Designing a nanobody against a DUF1659 protein

An exposed β-strand surface presents a binder with several kinds of chemistry at once: backbone groups able to form hydrogen bonds, and side chains that may be oily or charged. At this site on the DUF1659 domain-containing protein from Carboxydothermus, aromatic rings lay beside arginine and lysine, whose charges are costly to bury without a partner. The binder was a nanobody (VHH). Every structure and binding outcome here was computed, not measured.

Target sequence: MAVIANKVDTVLRLKLITGDDGSGNPVYAFRSYNNIKPAANNEDLYAVAVALAELTGLPLNGVFRNDTELLYNVQTGG

Starting nanobody: QVQLVESGGGLVQAGGSLRLSCAASGRTSSLDAMGWFRQAPGKEREFVAAIDLMINETYYADSVKGRFTISRDNAKNTVYLQMNSLKPEDTAVYYCAAVDDPWFYVTRPSDYKYWGQGTQVTVSS

Structure prediction before any mutation:
Amino acid sequence: MAVIANKVDTVLRLKLITGDDGSGNPVYAFRSYNNIKPAANNEDLYAVAVALAELTGLPLNGVFRNDTELLYNVQTGG
Amino acid sequence: QVQLVESGGGLVQAGGSLRLSCAASGRTSSLDAMGWFRQAPGKEREFVAAIDLMINETYYADSVKGRFTISRDNAKNTVYLQMNSLKPEDTAVYYCAAVDDPWFYVTRPSDYKYWGQGTQVTVSS
Repeated sequence: MAVIANKVDTVLRLKLITGDDGSGNPVYAFRSYNNIKPAANNEDLYAVAVALAELTGLPLNGVFRNDTELLYNVQTGG
Repeated sequence: QVQLVESGGGLVQAGGSLRLSCAASGRTSSLDAMGWFRQAPGKEREFVAAIDLMINETYYADSVKGRFTISRDNAKNTVYLQMNSLKPEDTAVYYCAAVDDPWFYVTRPSDYKYWGQGTQVTVSS
């Protein structure tokens, strides 16, 4: 059995700080960007995330990459 | 179209525990987050807890940190709120809510598109 994965979709999600709750705890907002080329490397995606966060004027607290993969058995490619 | 159904509410004595469930059905693959809000009589609806469904991060209101835990069951599209050390101040109708917007604020009720009917939690002295 030879199962391989093919990335078919990639989403870039930014975690941004929008302020605090009056007690010093951060309040968060999220921005997701769909239709990212699955072949994009992480360094380039991170650089894009930084640029996008700068456009919002909000501090960037996290950058997430979410990939969807199709798994299939190459022995059944029949 | 996503439908949310809460369960698990009831009457409990102070110091006790309850576990709320929220089952999501319909086009649930588009959901970005699910959470819990509550509303006591005469008060505005307030944020309790949320979980980001993409990254599995959890968020809590200060008033419930350390006492409440939100979790999910991926196989059932169900989110839970474990409520421990309950206080009379926790008495409210608890609503499950969900976001299907790629741009949202975690604690803002207006960003949540789908809402359940609510389940009553009553904590007696």

Residues are numbered sequentially along each chain, not by an antibody scheme. In the starting model, the binder's CDR3 ran along a target strand, with Pro102, Phe104 and Val106 forming backbone hydrogen bonds to target Ser32, Phe30 and Tyr28, respectively. Acidic side chains in CDR1 and CDR2 paired with target Arg13 and Lys15. Each candidate was made from, and compared with, the best design so far, called the reference.

1. Under p.Met54Trp, the predicted interface became stronger. In CDR2, Met54 had rested against target Val11, Arg13 and Asn66. Tryptophan kept these neighbours and also reached target Phe64, so its broader ring may have covered the patch better. Elsewhere, binder Asp52 met target Phe30 and binder Thr107 met target Val27, while binder Asp32 lost its salt bridge to target Arg13 and binder Tyr59 left target Lys15. This candidate became the reference.

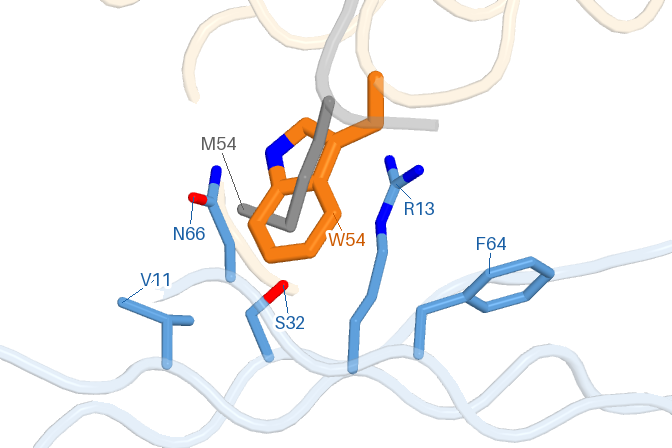
The p.Met54Trp site is shown with the old side chain in gray, the new one in orange, and target Val11, Arg13, Ser32, Phe64 and Asn66 in blue. Throughout, dashed lines are the polar contacts of just the one model drawn; only those that persist from model to model count as bonds in the text.

2. When p.Tyr59Phe was introduced, predicted binding held steady. Binder Tyr59, in CDR2, had lain against target Tyr28 and Phe30, and phenylalanine did likewise while adding target Lys15. Binder Lys65 lost a hydrogen bond to target Asn25, and binder Thr107 left target Val27. The hydroxyl appeared dispensable, but the reference was unchanged.

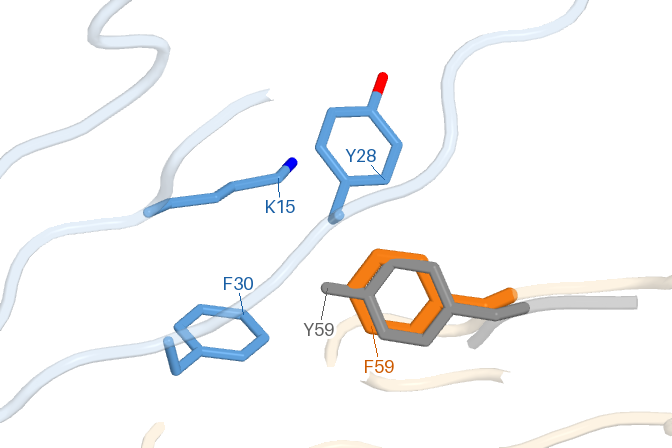
The p.Tyr59Phe site is shown with target Lys15, Tyr28 and Phe30.

3. Here p.Asp32Trp/p.Glu57Thr was examined, and computed binding was greatly diminished. Binder Asp32, in CDR1, had only grazed target Arg13, whereas binder Glu57, in CDR2, had formed a salt bridge with target Lys15. The candidate could not be placed reliably on the target. Added bulk, lost negative charge or both could have been responsible, and neither mutation was kept.

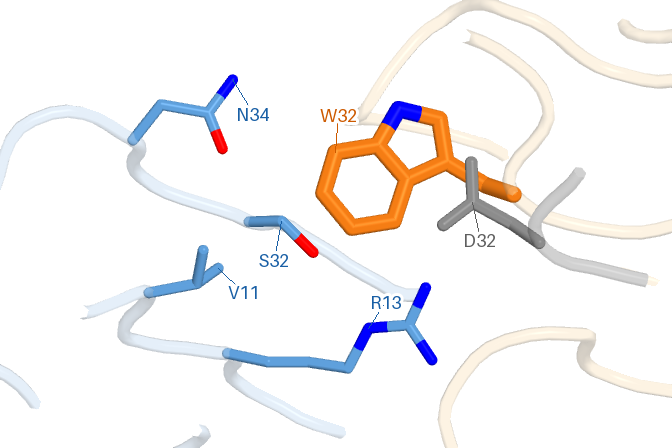
Mutation p.Asp32Trp appears beside target Val11, Arg13, Ser32 and Asn34.

4. The p.Tyr59Lys variant was predicted to lose much of its affinity and was discarded. A flexible cation replaced the ring that had met target Tyr28 and Phe30, and no dependable binding geometry emerged. Lysine probably suited those aromatic neighbours poorly, and nearby target Lys15 may have repelled it.

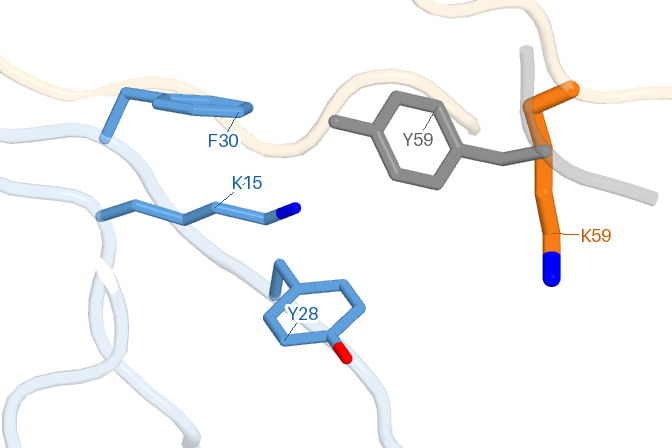
Mutation p.Tyr59Lys appears with target Lys15, Tyr28 and Phe30.

5. Compared with the reference, p.Asp32Met was predicted to preserve affinity. Methionine, like the aspartate before it, made only glancing contact with target Arg13, and binder Trp54 slipped off target Phe64. A charge no longer engaged in a salt bridge apparently cost little to remove. The reference retained Asp32.

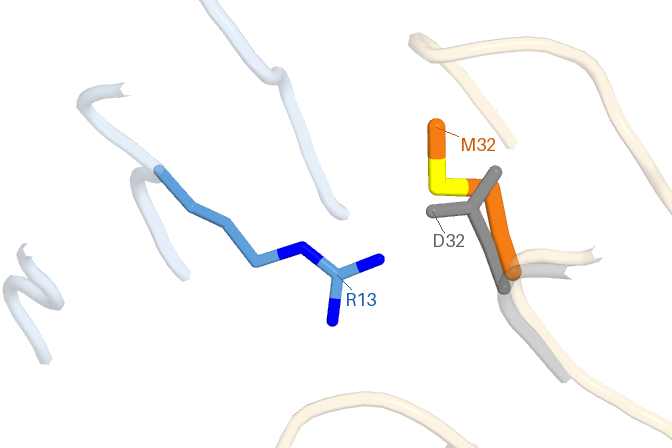
The p.Asp32Met site is drawn with target Arg13.

6. The pair p.Trp54Met/p.Pro102Ser sharply weakened modelled binding and was dropped. Binder Trp54 had covered target Val11, Arg13, Phe64 and Asn66, while binder Pro102 had both pressed against target Ser32 and bonded to its backbone. The new arrangement was too uncertain to read. Since the starting design had accommodated Met54, losing proline's rigidity in CDR3 was a plausible cause, though it was not tested alone.

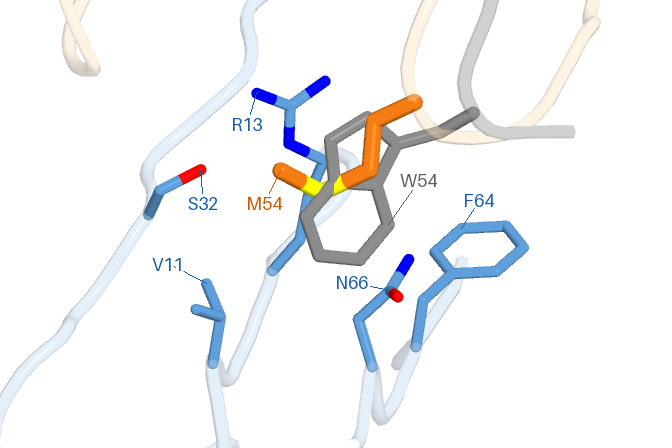
Mutation p.Trp54Met is shown with target Val11, Arg13, Ser32, Phe64 and Asn66.

7. Under p.Tyr105Phe, the predicted interface became neither stronger nor weaker. Either ring at this CDR3 position sat against target Thr18 and Ala29, suggesting that the hydroxyl added little. Nearby, binder Trp103 exchanged target Tyr33 for target Leu16, Ala29 and Phe30 without evident benefit. The reference stood.

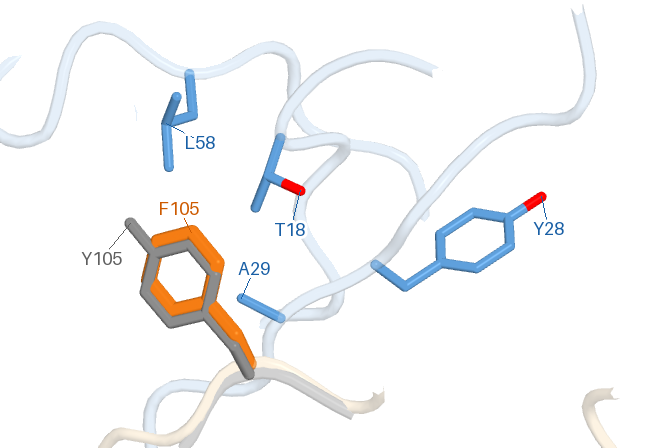
Mutation p.Tyr105Phe is drawn with target Thr18, Tyr28, Ala29 and Leu58.

8. Introducing p.Asp32Glu/p.Asp52Asn gave tighter predicted binding. Binder Glu32, one methylene longer than aspartate, formed a salt bridge with target Arg13. In CDR2, Asn52 gave up the bridge that Asp52 had made to that arginine but stayed against target Phe30. Binder Trp54 lost contact with target Val11, Phe64 and Asn66. The arginine may have been better served from CDR1, although neither mutation could be credited separately. Both entered the reference.

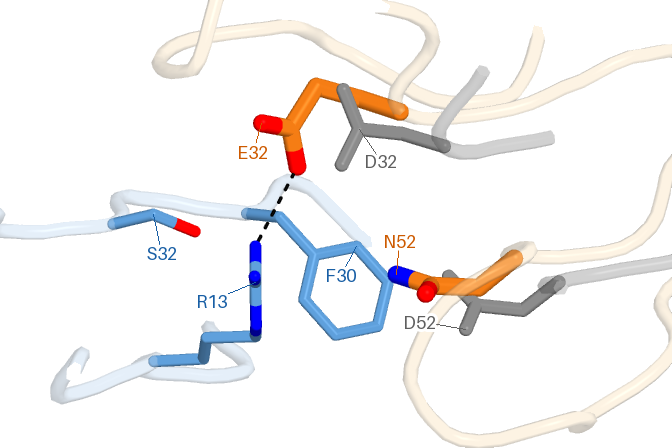
Mutations p.Asp32Glu/p.Asp52Asn appear with target Arg13, Phe30 and Ser32.

9. Next p.Tyr59Ala was examined, and computed binding fell steeply. No trustworthy complex was obtained. A methyl group presumably could not fill the space that the binder's ring had occupied against target Tyr28 and Phe30, and tyrosine was retained.

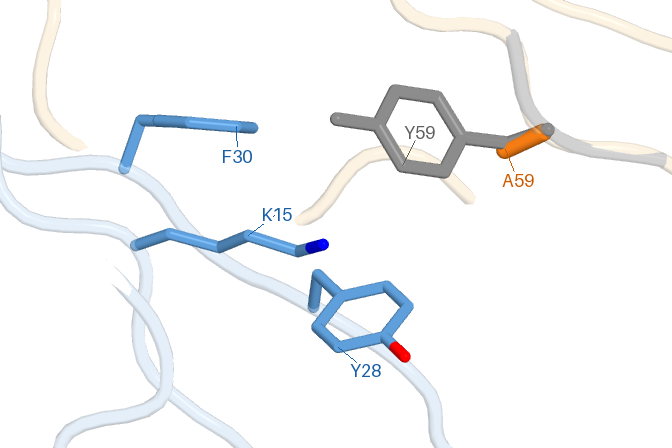
The p.Tyr59Ala variant is laid onto the earlier design's pose, with target Lys15, Tyr28 and Phe30.

10. The p.Val106Ile variant was predicted to lose affinity and was not kept. In CDR3, isoleucine preserved valine's backbone hydrogen bond to target Tyr28 and its packing with target Tyr28 and Phe30. Neighbouring binder Thr107 lost target Val27, but that had also happened without penalty in candidate 2, so the contacts did not clearly explain the decline.

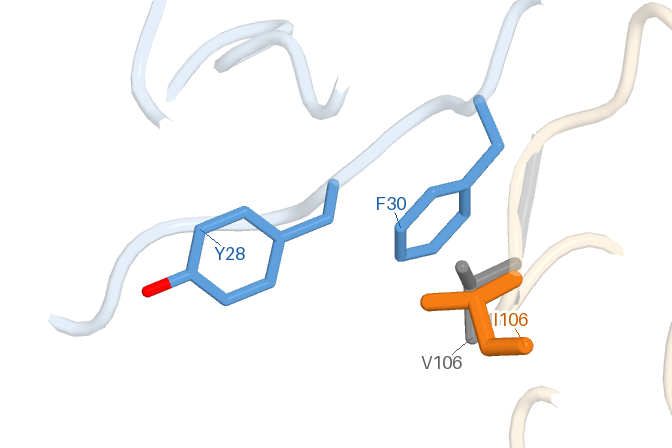
Mutation p.Val106Ile is shown beside target Tyr28 and Phe30.

11. Compared with the reference, which now carried Glu32 and Asn52, p.Tyr59Phe was predicted to preserve affinity. Phenylalanine again held target Tyr28 and Phe30 and added target Lys15, supporting the inference that the ring mattered more than its hydroxyl. The reference kept Tyr59.

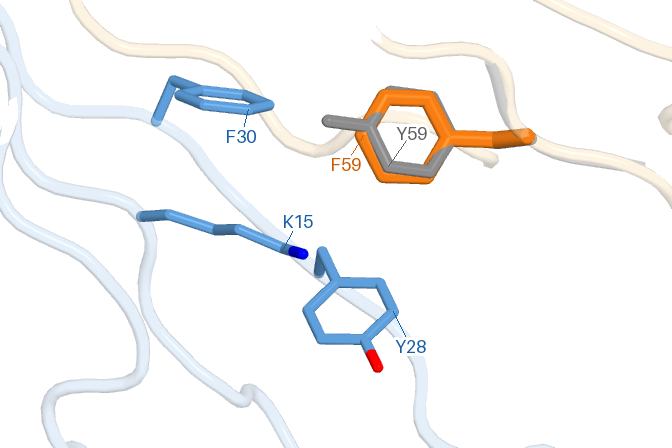
Target Lys15, Tyr28 and Phe30 are drawn around p.Tyr59Phe.

12. The pair p.Asn52Asp/p.Trp103Asn severely weakened modelled binding and was set aside. Binder Asn52 had touched target Phe30. In CDR3, Trp103 had lain against target Arg31 and Tyr33 and hydrogen-bonded to the backbone of target Ser32. The candidate's placement was unresolved. Asparagine probably could not replace the indole's broad surface, but restoring an acid at binder position 52 with Glu32 present might also have been unfavorable.

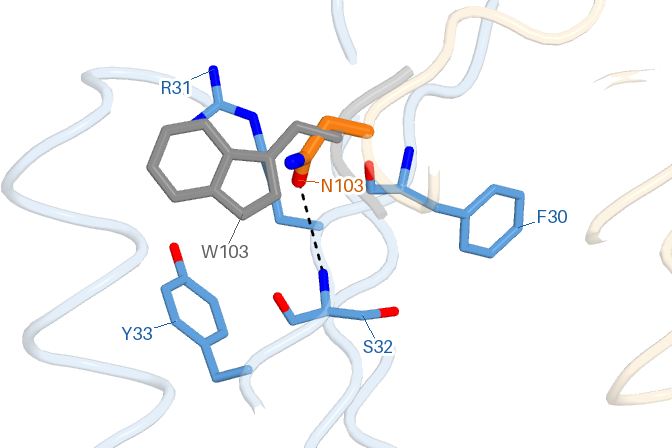
Mutation p.Trp103Asn appears with target Phe30, Arg31, Ser32 and Tyr33.

13. Under p.Thr107Ala, the predicted interface became stronger. This CDR3 residue shifted its contact from target Val27 to target Asn25. Binder Tyr59 and framework Phe47 both gained target Pro26, and framework Asp62 traded a hydrogen bond to target Asn25 for a backbone-to-backbone bond with target Gly24. The smaller side chain may have let this target loop settle closer to the nanobody. The mutation joined the reference.

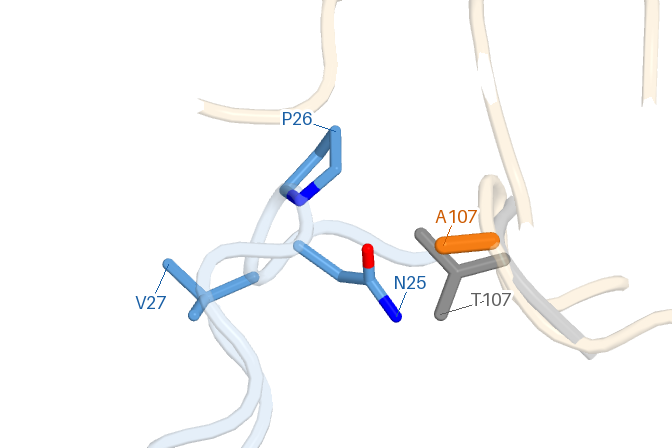
Mutation p.Thr107Ala is shown with target Asn25, Pro26 and Val27.

14. When p.Ile55Asn was introduced, predicted binding became far looser. In CDR2, Ile55 had nestled against target Phe30 and Phe64. Asparagine found no consistent partner, and binder Trp103 lost target Tyr33. Because the two side chains are similar in size, lost hydrophobic character was the likely cause. Isoleucine stayed.

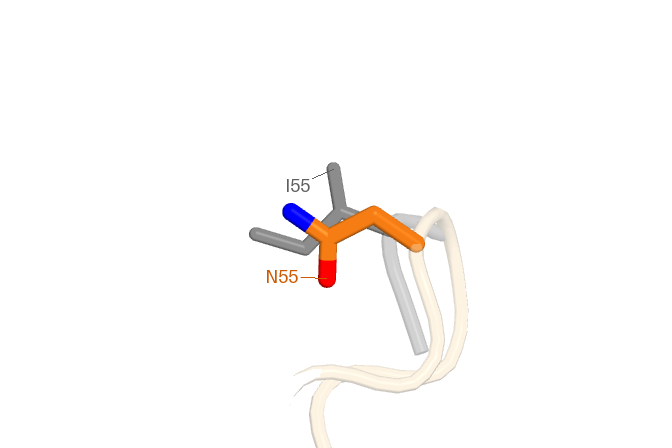
For p.Ile55Asn, the old binder is laid onto the new pose, with no target residue near enough to be drawn.

15. Here p.Tyr59Gly was examined, and computed binding was greatly reduced. The binder's tyrosine had by now touched target Pro26 as well as Tyr28 and Phe30. Glycine offered no side chain for that surface and may also have loosened the backbone. The candidate had no credible bound position and was discarded.

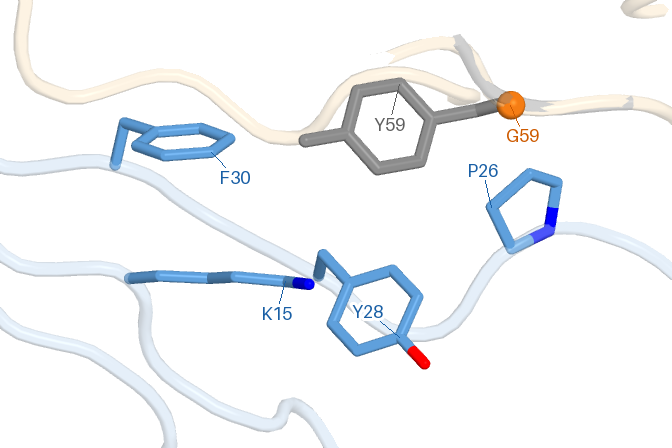
The p.Tyr59Gly variant is laid onto the earlier design's pose, with target Lys15, Pro26, Tyr28 and Phe30.

16. The p.Tyr59Leu/p.Trp103Phe variant was predicted to lose a great deal of affinity. Binder Tyr59 had met target Pro26, Tyr28 and Phe30, and binder Trp103 had met target Arg31 and Tyr33. Their replacements could not be located with confidence. Both were hydrophobic, so size or shape seemed to matter at one or both positions. Neither was carried forward.

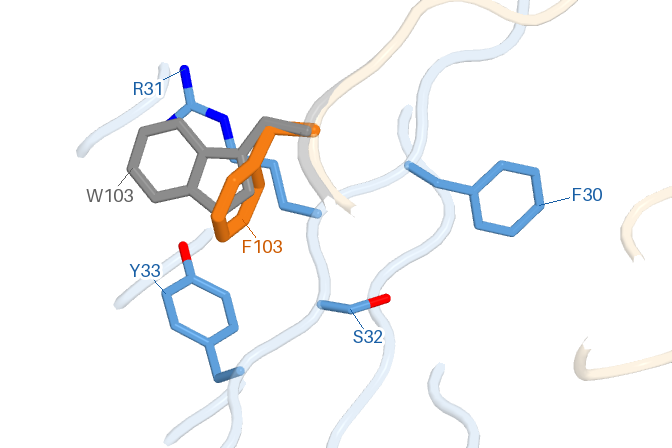
Mutation p.Trp103Phe is shown on the earlier design's pose, with target Phe30, Arg31, Ser32 and Tyr33.

The best design was candidate 13, carrying p.Asp32Glu/p.Asp52Asn/p.Met54Trp/p.Thr107Ala. It was predicted to bind far better than the starting nanobody, and its interface was modelled with moderate confidence.

Final nanobody: QVQLVESGGGLVQAGGSLRLSCAASGRTSSLEAMGWFRQAPGKEREFVAAINLWINETYYADSVKGRFTISRDNAKNTVYLQMNSLKPEDTAVYYCAAVDDPWFYVARPSDYKYWGQGTQVTVSS

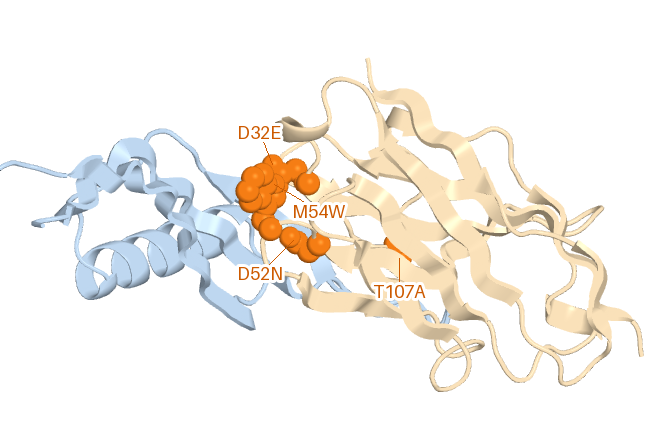
The whole final complex is shown with the target in pale blue, the binder in pale orange, and side chains that differ from the start as orange spheres.

Overall, the predictions favored a binder that covered target Tyr28, Phe30 and Phe64 with nonpolar surface. That meant an aromatic ring at binder position 59, either tyrosine or phenylalanine, and hydrophobic isoleucine at 55. In CDR3, Pro102, Phe104 and Val106 supplied the backbone pairing, with valine preferred over isoleucine at 106. Binder position 105 accepted tyrosine or phenylalanine, while the larger tryptophan was favored at 54 and the smaller alanine at 107. Binder Glu32, favored together with neutral Asn52, answered target Arg13, and binder Glu57 answered target Lys15.

The predictions argued against lysine, alanine or glycine at binder position 59 and against polar asparagine at 55. They also suggested keeping binder Glu57, Pro102 and Trp103, though less firmly, because each was replaced only alongside another mutation.